Mutational analysis of a minibinder against an acetyl transferase

The target is an acetyl transferase protein from Pseudomonadota.

Target sequence: MRIAIYGCSGFGREVAPIARDTARRIGSGTLNEAVVFVDDDVSNIGTIKNGIHVISFDELQSKQSDRLVVVAVGSSTVRRAIVAKCEAAGLKFASVSAPSARFLDEVSLGDGAIFCDFSMVTSNVRIGRHFHANIYSYVAHDCVVGDFVTLAPKACVNGNVILEDDVYVGTGAVIKQGTPEKPLRIGKGAIVGMGAVVTKDVPPGAVVVGNPARVKE

Starting binder sequence: MRLIYDLKVLIDGQLKLRILVDETIPKSERKRKVRKVRKMFREIRRNALKNTKADVEVTLEIKLL

All structures and binding outcomes described here are predicted by computation rather than measured.

1. Consider V9Y/R18H, which is predicted to worsen binding relative to the starting design. The mutations place a larger, aromatic side chain on the binder's first strand and shorten a basic one on its second. Neither design can be placed reliably on the target, so no contacts explain the difference. The starting sequence remains the working design.

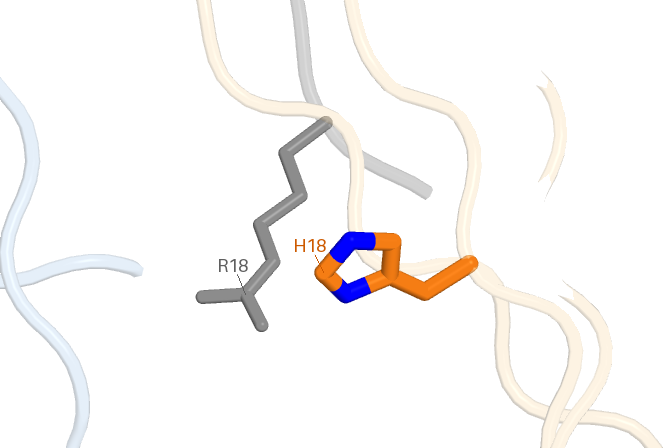
R18H, with the old binder laid onto the new pose and no target residue near enough to draw; close-ups show old side chains in gray, new ones in orange and target residues in blue. The close-ups each come from a single predicted structure, whose polar contacts are dashed; the text goes by what most predictions agree on, which may be fewer bonds.

2. With R18N in place, the binder is predicted to outperform the working design by a wide margin. A defined binding mode now appears, in which N18 on the second strand forms a backbone-to-backbone hydrogen bond with target S95, as paired strands do. That bond does not require asparagine, so it does not by itself explain the advantage. R18N is carried forward.

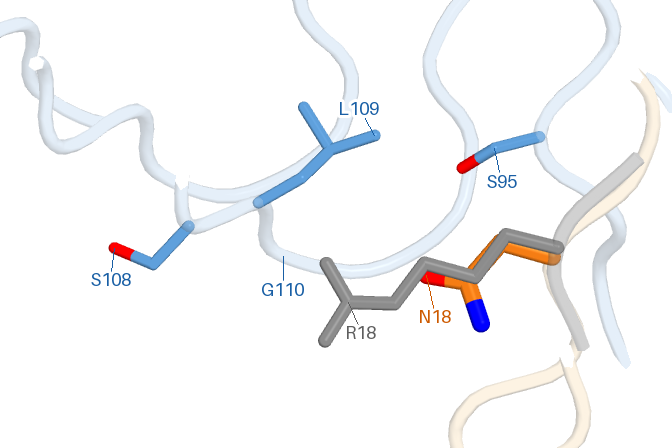
R18N beside target S95, S108, L109 and G110.

3. The L17F/R32K variant is predicted to bind more tightly than the working design. On the second strand, L17 rests against target M1, T22 and I26; F17 keeps these partners and also reaches target L68 and A94. Binder position 32, in the helix, makes no lasting contact with either side chain. Elsewhere, binder K16 gains contact with target P99, binder K16 and N47 bond to the backbone of target A101 and I26, respectively, and binder A48 loses its packing against I26. The ring plausibly fills a largely hydrophobic patch better, although the mutations are not tested separately. Both are kept.

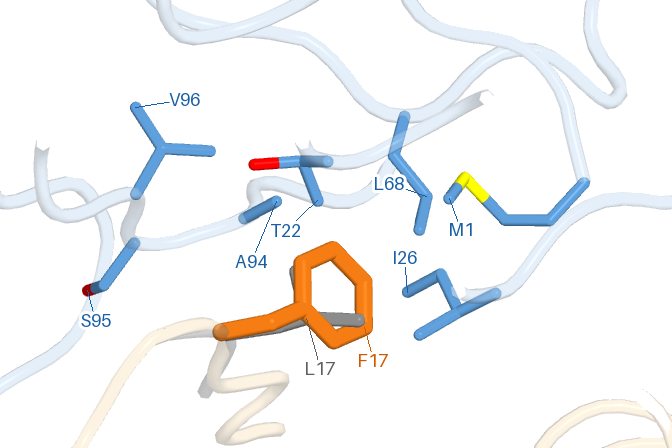
L17F among target M1, T22, I26, L68 and A94.

4. With F17T/N18H, the modelled binder appears to hold the target far less tightly. The small, polar T17 retains only target T22 from the patch that phenylalanine covers. H18 preserves the backbone bond to target S95 and adds packing against target S95 and L109. Binder K16 loses its bond to target A101, while binder M40 and A48 gain contacts with target M1 and R25, respectively. Lost hydrophobic packing is the likely cause, but histidine may contribute. Neither mutation is kept.

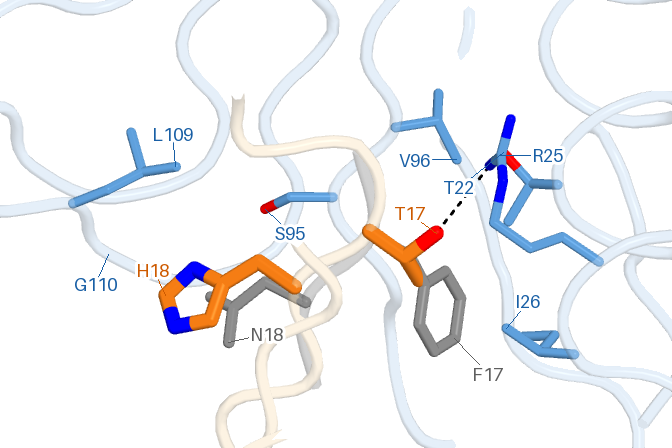
F17T/N18H with target T22, R25, I26, S95 and L109.

5. Consider E23K, which is expected to weaken binding severely. E23, on the binder's second strand, forms a salt bridge with target K92, whereas K23 finds no stable partner. Binder F17 also loses touch with target M1, and new contacts from binder N18 to target S95 and binder M40 to target M1 do not compensate. The charge reversal probably turns a useful attraction into repulsion. The working design retains E23.

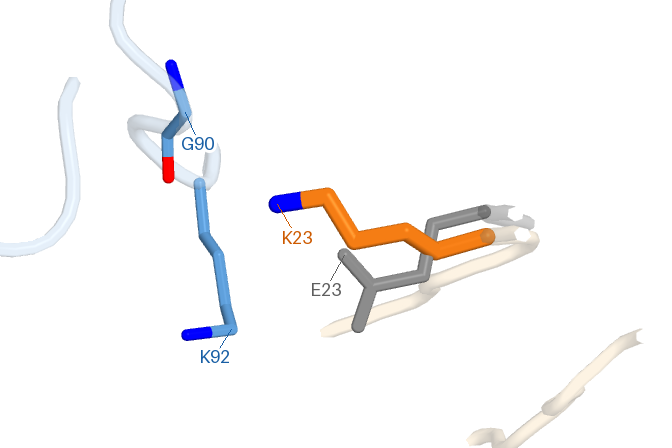
E23K near target G90 and K92.

6. With E23W/A48G in place, the binder falls far short of the working design in predicted binding. Before mutation, E23 pairs with target K92, and A48 in the helix only grazes target R25 and I26; afterwards, the complex has no reliable arrangement. Tryptophan cannot form the salt bridge, and glycine tends to destabilize helices, so either could contribute. Both are dropped.

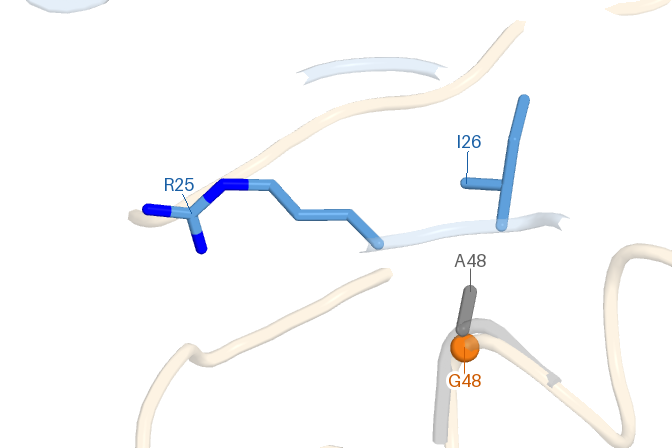
A48G near target R25 and I26, with the variant laid onto the earlier design's pose.

7. The T52I variant is computed to bind more tightly than the working design. T52, in a binder loop, has no persistent contact, but I52 lies against target R25. Although arginine ends in a charge, its stem is hydrocarbon, which probably suits a larger nonpolar neighbor. Binder N51 also gains a hydrogen bond to the backbone of target R24, and binder K16 and N18 settle against target S97 and S95, respectively. T52I joins the working design.

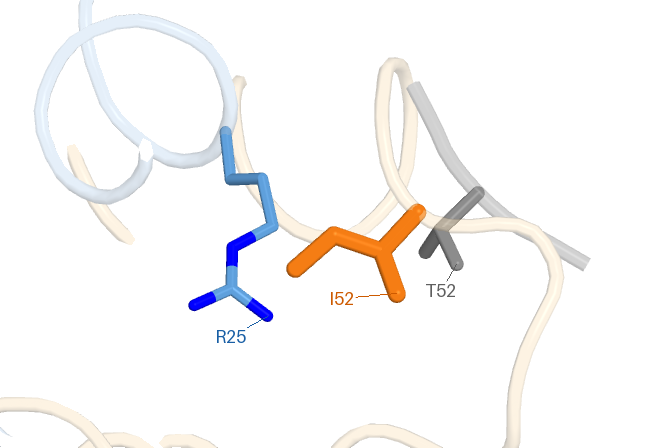
T52I beside target R25.

8. With Q14M/I19M, the binder is predicted to bind much less tightly. Both positions lie on the second strand. Q14 rests against target R102 and hydrogen bonds to it and to the backbone of target F103, while I19 touches target L68. The variant has no dependable placement. Methionine lacks both the hydrogen-bonding amide of glutamine and the strand-favoring branch of isoleucine, and either loss might matter. The working design is unchanged.

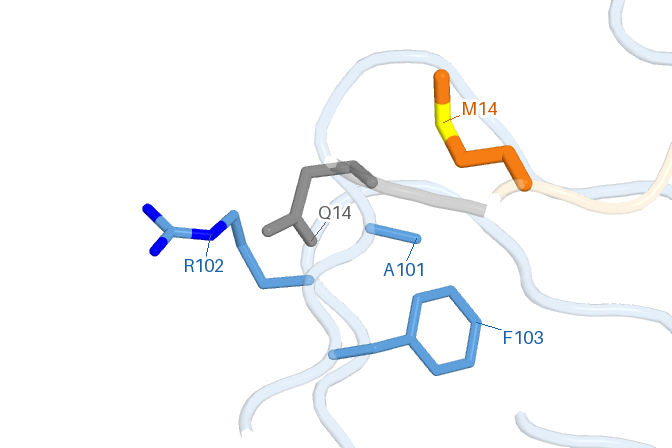
Q14M near target A101, R102 and F103, with the variant overlaid on the earlier design's pose.

9. Consider K16D/N18A, which sharply worsens predicted binding. In the working design, K16 and N18 pair backbone to backbone with target S97 and S95. K16 also contacts target P99 and bonds to the backbone of target A98, P99 and A101. No clear binding mode survives the mutations. Aspartate is a poor strand former and may be unwelcome near backbone carbonyl oxygens, but its effect cannot be separated from that of alanine. Neither is retained.

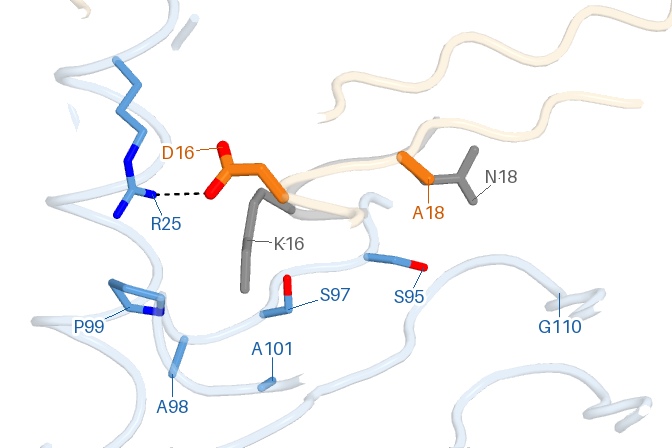
K16D/N18A with target S95, S97, A98, P99 and A101.

10. With K16L/N18R in place, the binder is predicted to outperform the working design. Both backbone bonds, to target S97 and S95, persist. L16 gives up the lysine's contacts around target P99 and instead leans against target R25, while R18 adds a hydrogen bond to the backbone of target L109. Arginine is the starting residue whose replacement helps in variant 2, so its effect seems to depend on the surrounding sequence. Neither mutation can be credited alone here, and both are carried forward.

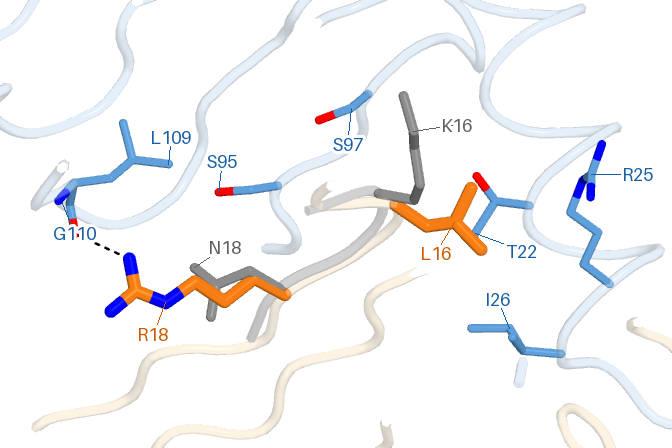
K16L/N18R with target R25, S95, S97 and L109.

11. The R18Q variant is expected to bind about as tightly as the working design. Q18 maintains the backbone pairing with target S95 but lacks the bond to target L109. That extra bond therefore seems dispensable, which suggests, without proving it, that L16 matters more to the preceding gain. The working design keeps R18.

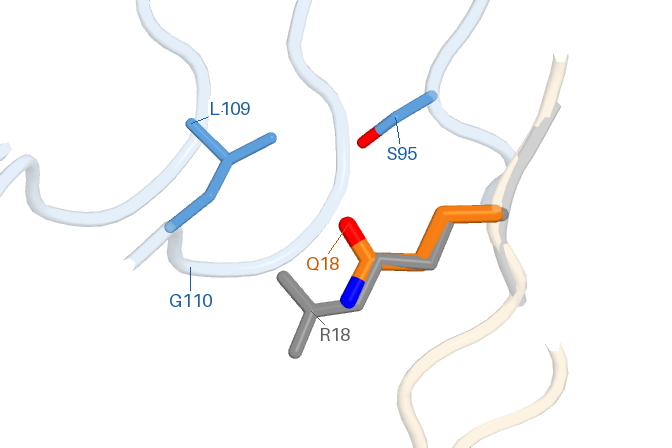
R18Q beside target S95, L109 and G110.

12. With Q14Y/F17L, the modelled binder appears to bind far more weakly. Tyrosine replaces the binder's glutamine beside target R102 and F103 with a bulky ring, and leucine removes the ring that reaches target L68 and A94. The variant's position on the target is uncertain. The result agrees with a preference for F17, though the change at position 14 could also account for it. Both mutations are discarded.

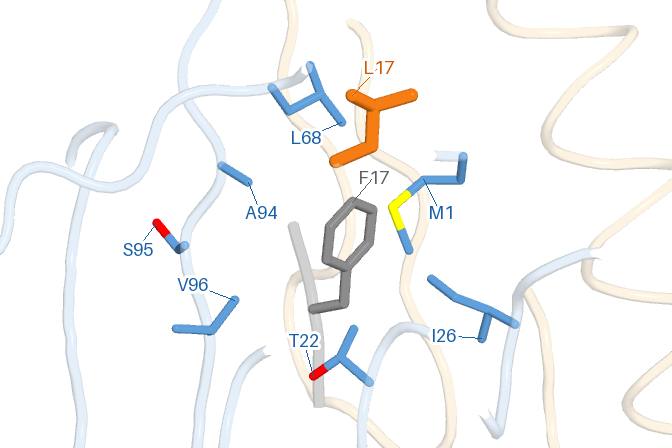
F17L among target M1, T22, I26, L68 and A94, with the variant laid onto the earlier design's pose.

13. Consider E23K/I52L, which is computed to impair binding greatly. In the binder loop, L52 contacts target R25 as I52 does, but K23 again forfeits the salt bridge to target K92. Because E23K alone causes a large loss in variant 5, the charge reversal is probably sufficient to explain this one. Whether leucine equals isoleucine remains unresolved, and neither mutation is adopted.

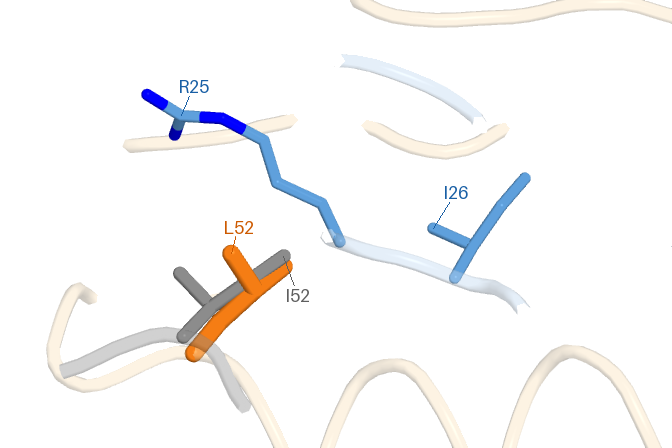
I52L near target R25 and I26.

14. With N47Y/I52D in place, the binder is predicted to underperform the working design by a large margin. From the helix, N47 fits against target I26 and G27 and hydrogen bonds to their backbone, while I52 lies along target R25. The variant adopts no well-defined position. Tyrosine may be too large to reproduce the asparagine's bonds, and aspartate sacrifices nonpolar packing, even though its charge could attract arginine. N47 and I52 stay.

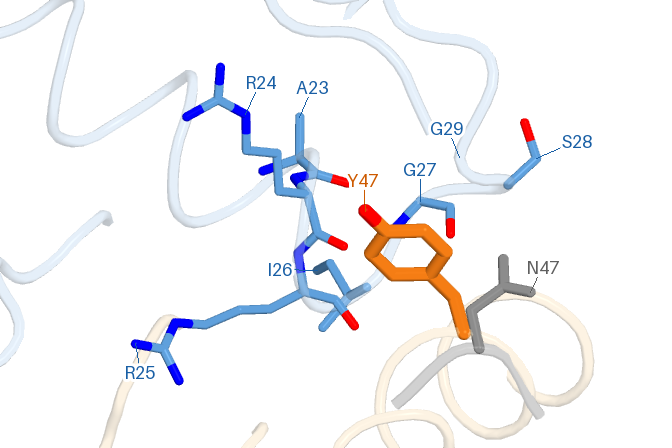
N47Y near target R25, I26, G27 and S28, with the variant overlaid on the earlier design's pose.

15. The Q14L/L20T variant is predicted to bind far less tightly than the working design. L14 still touches target R102 but loses the hydrogen bond to the backbone of target F103. Further along the second strand, L20 covers target G110 and D111, whereas the shorter T20 only brushes D111. Either loss could be responsible. Every variant lacking Q14 fares poorly, though each carries a second mutation. Neither change is kept.

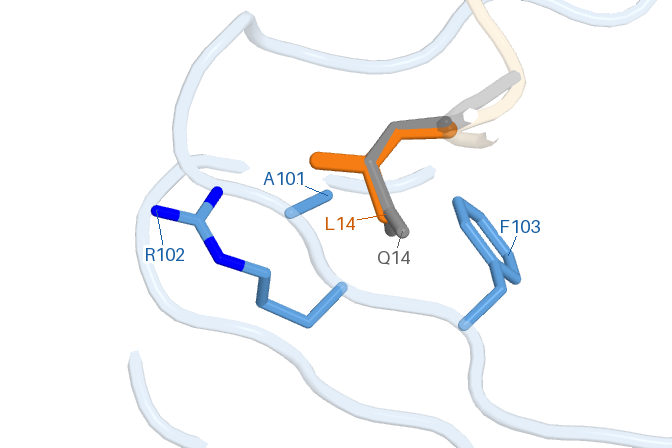
Q14L beside target A101, R102 and F103.

16. With R18L, the binder's computed affinity drops steeply. R18 bonds to the backbone of target S95 and L109, whereas the leucine variant cannot be positioned with confidence. Losing the L109 bond is an unlikely explanation, since glutamine does without it. In this background the site seems to favor a polar side chain, perhaps because it is partly exposed to water, but the contacts do not settle the cause. R18 is retained.

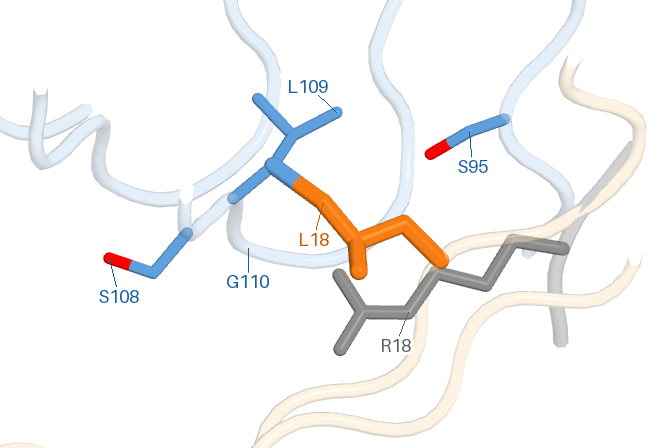
R18L beside target S95, S108, L109 and G110.

17. Consider K36E, which leaves predicted binding essentially unchanged. This position in the binder's helix has no sustained target contact as either lysine or glutamate. Unlike at position 23, reversing the charge breaks no pairing with the target, which probably explains the tolerance. The mutation is not carried forward.

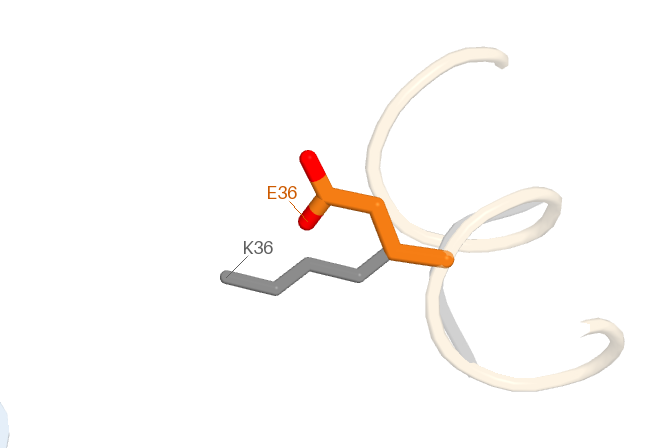
K36E, with no target residue close enough to be drawn.

The best design overall is variant 10, which is predicted to bind far better than the start and has a confidently modelled interface. It differs from the start by K16L/L17F/R32K/T52I, with position 18 back at arginine.

Final binder sequence: MRLIYDLKVLIDGQLLFRILVDETIPKSERKKKVRKVRKMFREIRRNALKNIKADVEVTLEIKLL

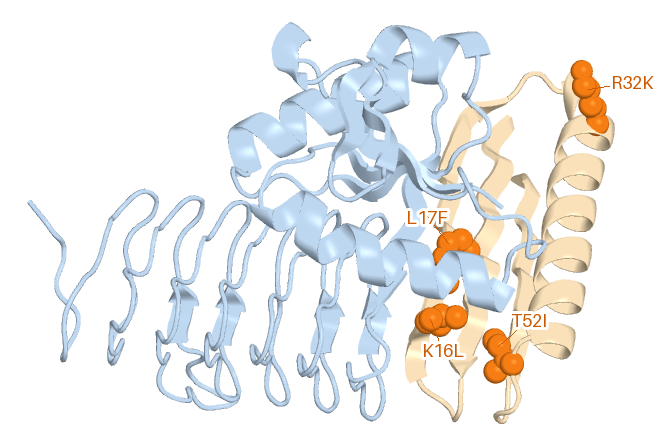
The whole final complex, with the target in pale blue, the binder in pale orange and side chains that differ from the start as orange spheres.

The predictions favor a binder whose second strand pairs with the target's backbone, through binder positions 16 and 18 opposite target S97 and S95. Along that strand, they favor phenylalanine at 17 for the patch formed by target M1, T22, I26, L68 and A94, and a negatively charged glutamate at 23 for target K92. Binder position 18 accepts polar arginine or glutamine alongside L16, although asparagine does much better than arginine in the starting background. Glutamine at 14 and nonpolar L16, I19 and L20 also appear suitable on the binder, on the evidence of paired mutations only.

Around the end of the target helix bearing R25 and I26, the predictions favor nonpolar isoleucine at binder position 52 and, less certainly, a hydrogen-bonding asparagine at 47. Binder V9, I11, I44 and N51 also contact this region in the final model, and binder V21 meets target K92, but their individual contributions are untested.

The clearest features to avoid in the binder are a positive charge at 23 and leucine at 18. Paired mutations also argue against a smaller residue at 17, aspartate at 16 or 52, and removing the amide at 14 or 47. Binder positions 32 and 36 make no lasting target contact and seem to offer little control over predicted binding.